# Nanobody design against an Arenimonas DUF952 protein

## The starting interface

The target was a DUF952 domain-containing protein from Arenimonas, possibly one domain of it, and the binder was a 115-residue nanobody. All structures and outcomes here were computed from a model and its scoring of the interface, and none was measured.

Target: MSVQALPFGVYILAREADWARAHELGYWHTPALESEGFIHAASHEQVPGVYARHFADHVKVFVLKLDEAALVDYLQWDAHPVTGELYPHITAPIPLESVERVYEWPLEY

Starting nanobody: QVQLQESGGGLVQAGGSLRLSCAASGSIVSSAGATWYRQAPGKQREWVATMTKNGDTVYASSVEGRFTLSRDNAKNTVYLQMNSLKPEDTAVYYCNLMHRGRNYWGQGTQVTVSS

Co-folded model of the target and the binder:
């Protein structure tokens, strides 16, 4: 039995309720866009850590692979203020058309 | 202008099955994201299931394991196979296709599940 790694890319972690709300709106948006100026995202390697820190309450989450070419004008990489690790941030609402793949996390075999 | 036509709704007993169809007038289904919603009287519209343009499917927890999305690109049609239906699945079901930044909506089809 092996744990399958996510494909190379930039991802959003979404609770079911937030994903459902995004469908009503037509785009992915979080309060952080308004309060911080960007939506928090994660690289494929960062998804497990982000899940463990912020999403490990056993609620089903989706990991949304972004179409980076469609978002090129809005994607930036910023250093975490404590660790210095670069994290991807999206400076505009994300149209649902810009979500190219969706996985359930944790991945099932 | 692309038009969507939903069909397949009706009255069914609990435990039964229905297959909803969402047929597009243009050849967009193979490259569109498809989403089904439902709305029961007096309730907010509820997300049911999404198929991305690349064919990934995800479902609301209330329907996972019972509902299956599929598409037939040759017929420009998206399907929602609904099995093990429950009275709480009673709603008007709406199809949405998202293609090149545009949303296309159907008129809805009624599903009524009797106990």
């Amino acid at each position: 039995m092996s744990v399958q790694a996510l494909p190379f890319g930039v991802y959003i972690l979404a609770r079911e309720a937030d994903w459902a709300r995004a469908h009503e709106l037509g785009y992915w948006h979080t309060p952080a866009l308004e309060s911080e100026g960007f939506i928090h995202a994660a690289s494929h390697e960062q998804v497990p850590g982000v899940y463990a820190r912020h999403f490990a309450d056993h609620v089903k989450v989706f990991v949304l692979k972004l179409d980076e070419a469609a978002l090129v004008d809005y994607l930036q990489w910023d250093a975490h203020p404590v660790t210095g690790e670069l994290y991807p941030h999206i400076t505009a609402p994300i149209p649902l058309e810009s979500v190219e793949r969706v996985y359930e996390w944790p991945l099932e075999y | 202008q692309v038009q969507l036509q939903e069909s397949g709704g009706g009255l069914v007993q609990a435990g039964g099955s229905l297959r909803l169809s969402c047929a597009a007038s243009g050849s967009i289904v193979s490259s569109a994201g498809a989403t089904w919603y439902r709305q029961a009287p007096g309730k907010q519209r509820e997300w049911v299931a999404t198929m991305t343009k690349n064919g990934d499917t995800v479902y609301a927890s209330s329907v996972e394991g019972r509902f299956t999305l599929s598409r037939d690109n040759a017929k420009n049609t998206v399907y929602l196979q609904m099995n093990s239906l429950k009275p709480e699945d009673t709603a008007v079901y709406y199809c949405n296709l998202m293609h090149r930044g545009r949303n296309y909506w159907g008129q809805g089809t009624q599903v009524t599940v009797s106990s």

Numbering runs sequentially along each chain and follows no antibody scheme.

The nanobody's framework residues Tyr37 and Trp47, along with Thr35 and Thr50, met a target helix around His23. CDR2 lay along the target's Glu100, Arg101 and Val102, while CDR3 reached its Leu96 and Glu97. This design served as the first lead.

## CDR2 and CDR3 along the target's edge

Changing the binder's threonine 52 to arginine and glycine 101 to lysine gave a much poorer predicted binder, with no reliable pose. Thr52 had rested against target Val102, and Gly101 had made a backbone hydrogen bond to Glu97. Long, charged side chains may not have fitted. The lead was kept.

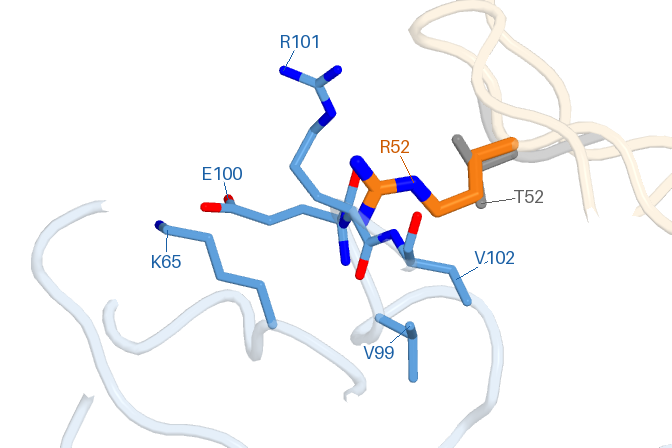
Threonine 52 to arginine, laid onto the earlier pose near target Val102, with the old side chain gray, the new one orange and target residues blue. Dashes in these pictures mark polar contacts in a single prediction; some don't hold up in repeat predictions, and the text doesn't count them.

Threonine 35 to serine, threonine 50 to serine and aspartate 56 to leucine were together predicted to weaken binding greatly. Both threonines had touched target His23. Leucine could not replace Asp56's salt bridge to target Arg101, a plausible cost, though the model found no dependable pose.

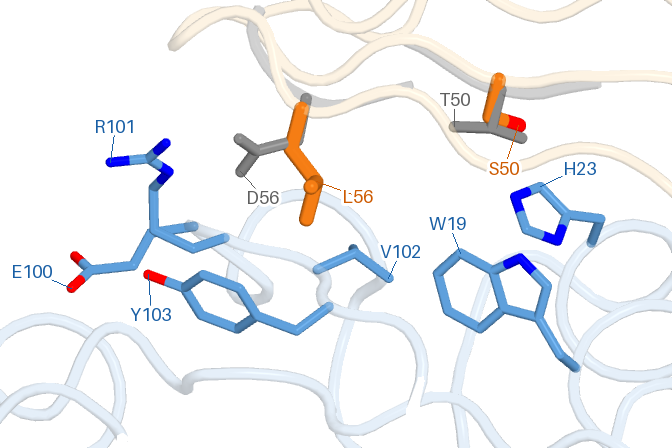
Aspartate 56 to leucine and threonine 50 to serine, laid onto the earlier pose near target His23 and Arg101.

Pairing threonine 35 to serine with glycine 101 to lysine was far inferior by the score. Serine removed a methyl group beside target His23, and lysine may have restricted the loop at Glu97, but the pose was too uncertain to tell.

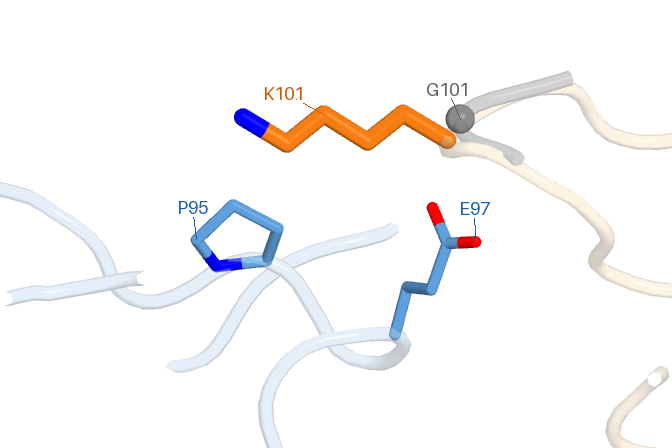
Glycine 101 to lysine, laid onto the earlier pose beside target Pro95 and Glu97.

Glycine 33 to isoleucine, threonine 52 to isoleucine and methionine 98 to arginine made a much better predicted binder, which became the current lead. Ile33 reached target Leu96 and Glu97, where glycine had made no steady contact. Ile52 extended threonine's Val102 contact across Val99, Glu100 and Arg101. Arg98 gave up methionine's Leu96 contact but touched Gly26 and formed a salt bridge with Glu97. Added nonpolar burial and charge pairing could both have helped.

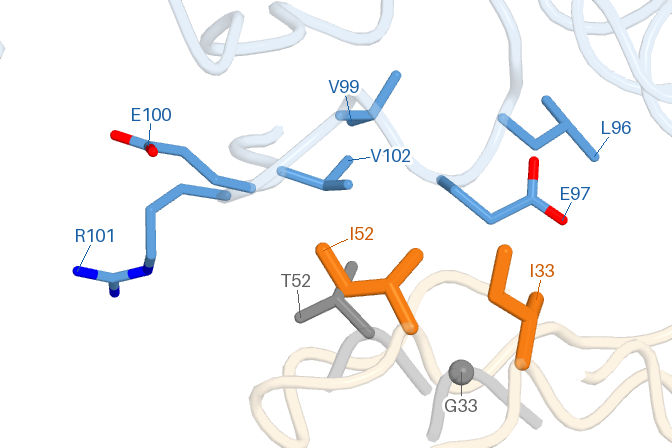
Threonine 52 to isoleucine and glycine 33 to isoleucine against target Leu96, Glu97, Val99 and Val102.

Tyrosine 59 to glycine with arginine 98 to tryptophan sharply weakened predicted binding and left no reliable pose. Tryptophan could not keep the salt bridge to target Glu97, and glycine may have loosened the backbone that had bonded to target Lys60.

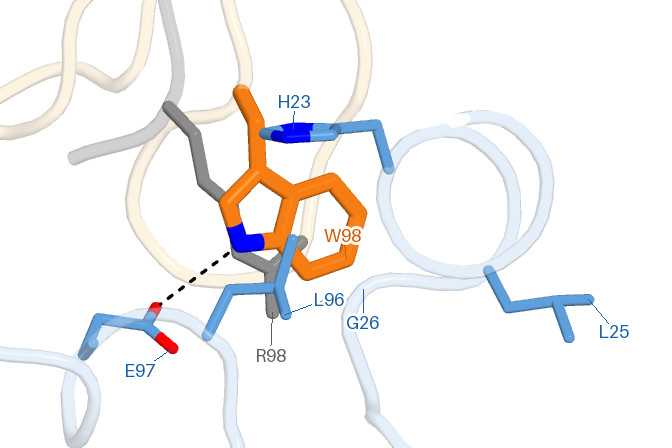
Arginine 98 to tryptophan near target Gly26 and Glu97.

## Around Trp19 and the CDR2 turn

Isoleucine 33 to leucine with valine 58 to threonine was superior by the score, and both substitutions were carried forward. Leu33 still met target Leu96 and Glu97. Thr58 kept valine's contacts with Trp19, Phe62 and Val102 and added a hydrogen bond to Trp19. A hydroxyl on a side chain of the same shape plausibly suited this aromatic patch, though Leu33 may also have contributed.

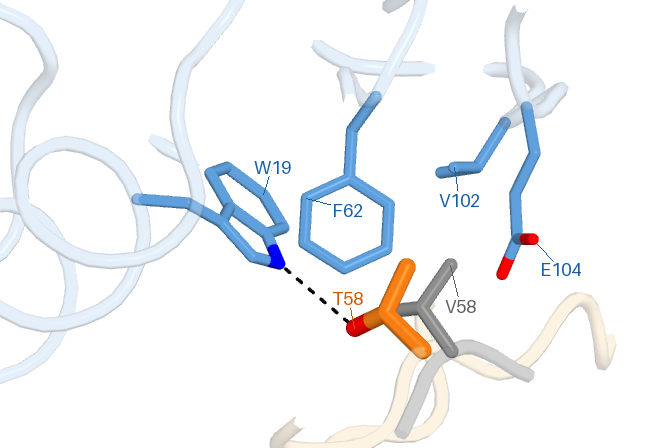
Valine 58 to threonine among target Trp19, Phe62 and Val102.

Threonine 50 to glycine and asparagine 54 to serine were predicted to strengthen binding, and this variant became the current lead. Gly50 gave up the hydrogen bond to target His23 and only grazed it, while Ser54 preserved the bond to the Glu100 backbone. Binder Ile52 now reached Trp19, Tyr37 met Glu24 and Lys53 touched Glu97, which Arg98 had left. The smaller residues may have let the surfaces settle together.

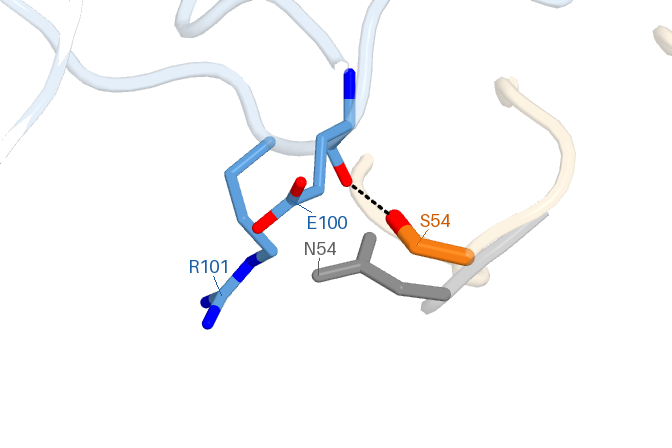
Asparagine 54 to serine beside target Glu100 and Arg101.

Aspartate 56 to proline with arginine 98 to isoleucine produced a far poorer predicted binder that could not be placed reliably. Proline lacked the charge to pair with target Arg101 and may have disturbed the hydrogen bond to the Val102 backbone. Isoleucine also shortened the side chain that had reached Gly26.

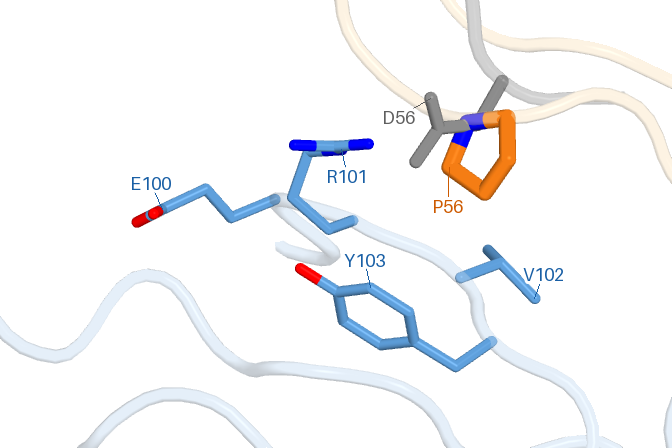
Aspartate 56 to proline, laid onto the earlier pose near target Arg101 and Val102.

Leucine 33 to tyrosine with threonine 58 to histidine was much inferior by the score. Tyr33 kept target Leu96 and gained a hydrogen bond to His23, and His58 retained threonine's partners. However, binder Thr35 lost His23, Tyr37 shifted from Glu24 to His23, and Ile52 lost Trp19. The rings may have displaced their neighbors.

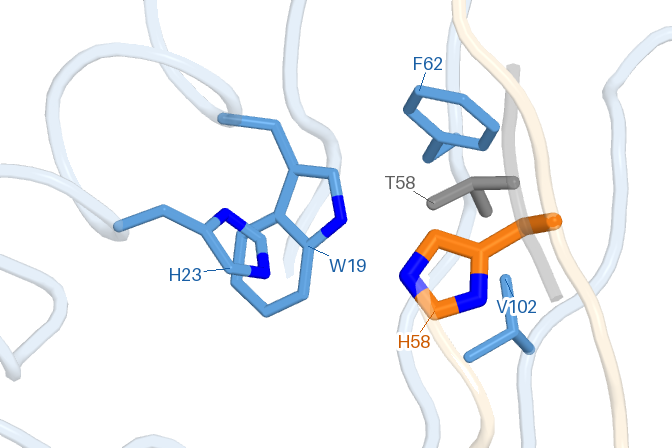
Threonine 58 to histidine among target Trp19, His23, Phe62 and Val102.

Isoleucine 52 to leucine and threonine 58 to valine greatly weakened predicted binding, leaving the pose unresolved. Valine removed the hydrogen bond to target Trp19, but earlier leads had tolerated it. That suggested leucine's different branching fitted poorly between Trp19 and Val102, although it was not tested alone.

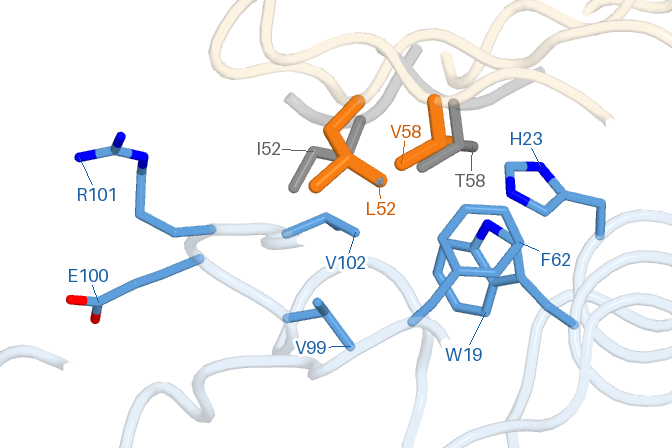
Isoleucine 52 to leucine and threonine 58 to valine near target Trp19, Val99 and Val102.

## The Leu96 patch and the adjoining strand

Leucine 33 to histidine, lysine 53 to phenylalanine and aspartate 56 to asparagine yielded a much poorer predicted binder. His33 touched target Leu96 and Glu97, and Phe53 stayed against Glu97 without lysine's complementary charge. Asn56 kept the bond to the Val102 backbone but lost the Arg101 salt bridge, while binder Ile52 left Val99 and Val102. Both charge pairing and packing appeared to suffer.

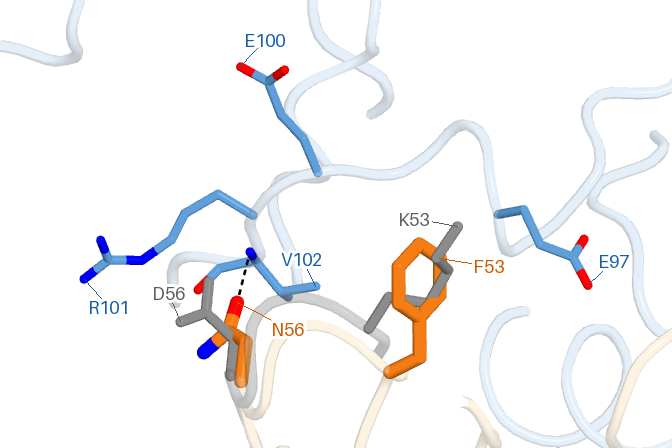
Aspartate 56 to asparagine and lysine 53 to phenylalanine near target Glu97, Arg101 and Val102.

Leucine 33 to alanine, threonine 35 to isoleucine and arginine 98 to lysine proved far inferior by the score. Ala33 and Ile35 both touched target Leu96, and Lys98 still reached Gly26. The binder seemed to shift, with its Trp47 leaving Trp19 and Phe62. New polar contacts, including a salt bridge from binder Lys53 to target Asp67, apparently did not compensate.

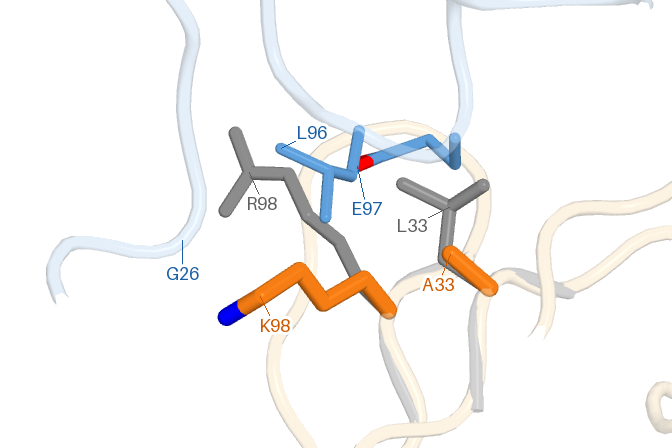
Arginine 98 to lysine and leucine 33 to alanine near target Gly26, Leu96 and Glu97, with the old binder laid onto the new pose.

Leucine 33 to glutamine with arginine 98 to tyrosine was a poorer predicted binder. Gln33 remained against target Leu96, Tyr98 touched Glu97 instead of Gly26, and binder Lys53 lost Glu97. A polar amide beside Leu96 and less positive charge near Glu97 were both possible costs.

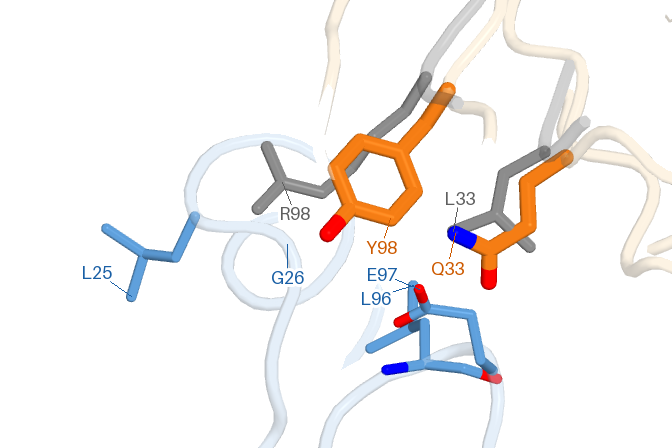
Arginine 98 to tyrosine and leucine 33 to glutamine near target Gly26, Leu96 and Glu97.

Isoleucine 52 to valine, serine 54 to asparagine and arginine 98 to threonine were predicted to weaken binding severely. Asn54 kept the bond to target Glu100, and Thr98 traded Gly26 for Glu97. The shorter Val52 held Val99 and Val102 but lost Trp19 and Arg101, and binder Trp47 left Phe62. Reduced packing probably outweighed new CDR3 backbone bonds to Glu97.

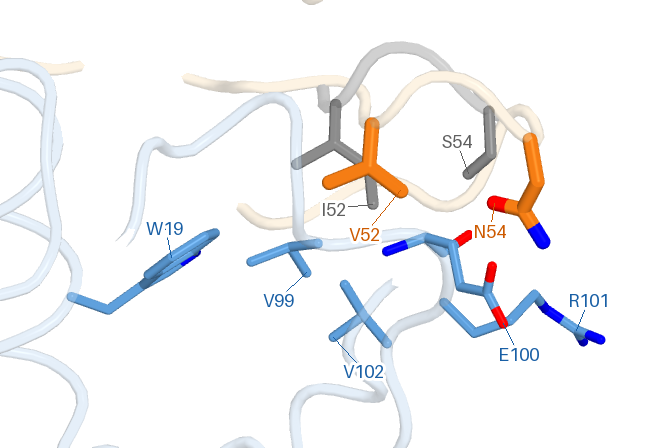
Isoleucine 52 to valine and serine 54 to asparagine near target Trp19, Val99, Glu100 and Val102.

## Between the helix and the strand

With isoleucine 52 to phenylalanine and arginine 98 to methionine, the variant was far inferior by the score and had no dependable pose. The starting design had accommodated Met98, so an oversized ring between target Trp19 and Val102 was the likelier, though unproven, cause.

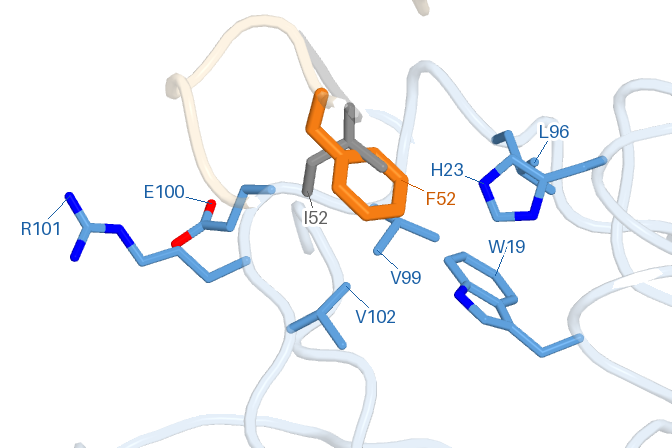
Isoleucine 52 to phenylalanine near target Trp19, Val99 and Val102.

Glycine 50 to glutamine with serine 54 to glutamate gave a much poorer predicted binder, again without a reliable pose. Glutamine may have crowded target His23, and glutamate would have placed a negative charge near target Glu100, whose backbone serine had bonded.

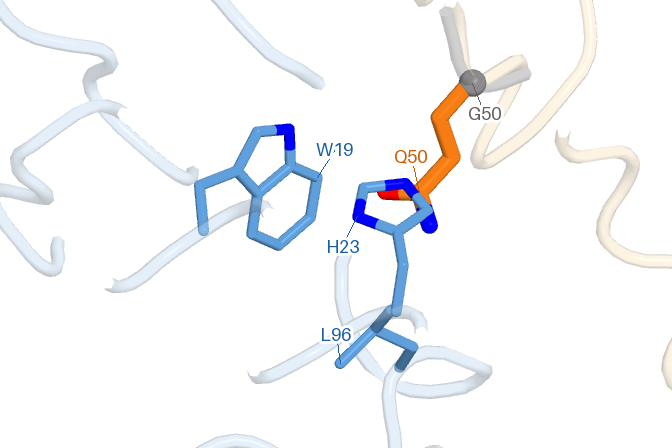
Glycine 50 to glutamine, laid onto the earlier pose near target Trp19, His23 and Leu96.

Leucine 33 to phenylalanine and threonine 58 to isoleucine were predicted to weaken binding greatly, and the pose became uncertain. Both added bulk, beside target Leu96 and Trp19 respectively, and isoleucine could not hydrogen-bond to Trp19. The current lead was retained.

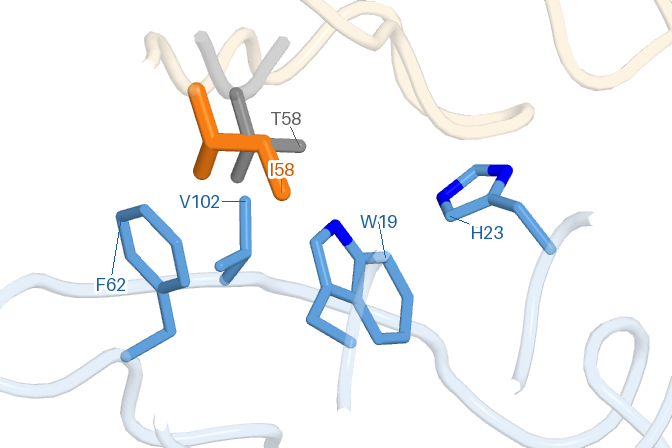
Threonine 58 to isoleucine near target Trp19, Phe62 and Val102.

## What the predictions favor

The best design carried Leu33, Gly50, Ile52, Ser54, Thr58 and Arg98 in place of the starting residues. It was a far better predicted binder than the start, with a confidently modelled interface.

Final nanobody: QVQLQESGGGLVQAGGSLRLSCAASGSIVSSALATWYRQAPGKQREWVAGMIKSGDTTYASSVEGRFTLSRDNAKNTVYLQMNSLKPEDTAVYYCNLRHRGRNYWGQGTQVTVSS

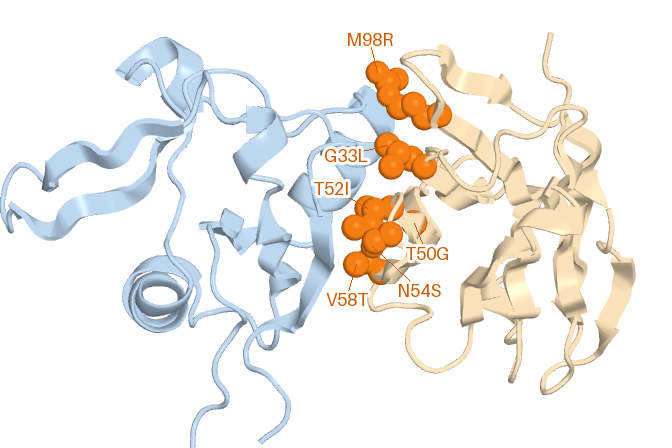
The whole final complex, with the target pale blue, the binder pale orange and side chains that differ from the start as orange spheres.

Substitutions were always tested in groups, so preferences at single positions remain inferences. The predictions favored close nonpolar packing, with binder Ile52 spanning target Trp19, Val99 and Val102, Leu33 on Leu96, and Trp47 across Trp19, Ala20, His23 and Phe62. They favored little bulk at binder position 50, beside His23.

The favored polar partners were compact: binder Thr58 for target Trp19, Ser54 for the Glu100 backbone, and Asp56 for Arg101 and the Val102 backbone. Binder Ser61 held target Glu16 in both the starting and final designs. Arginine was preferred at binder position 98, although its final contact was with Gly26 and its salt bridge had not persisted.

On the binder, the predictions argued against rings at positions 33, 52 and 58, long side chains at 50 and 54, loss of the negative charge at 56, and even modest changes to the shape of Ile52.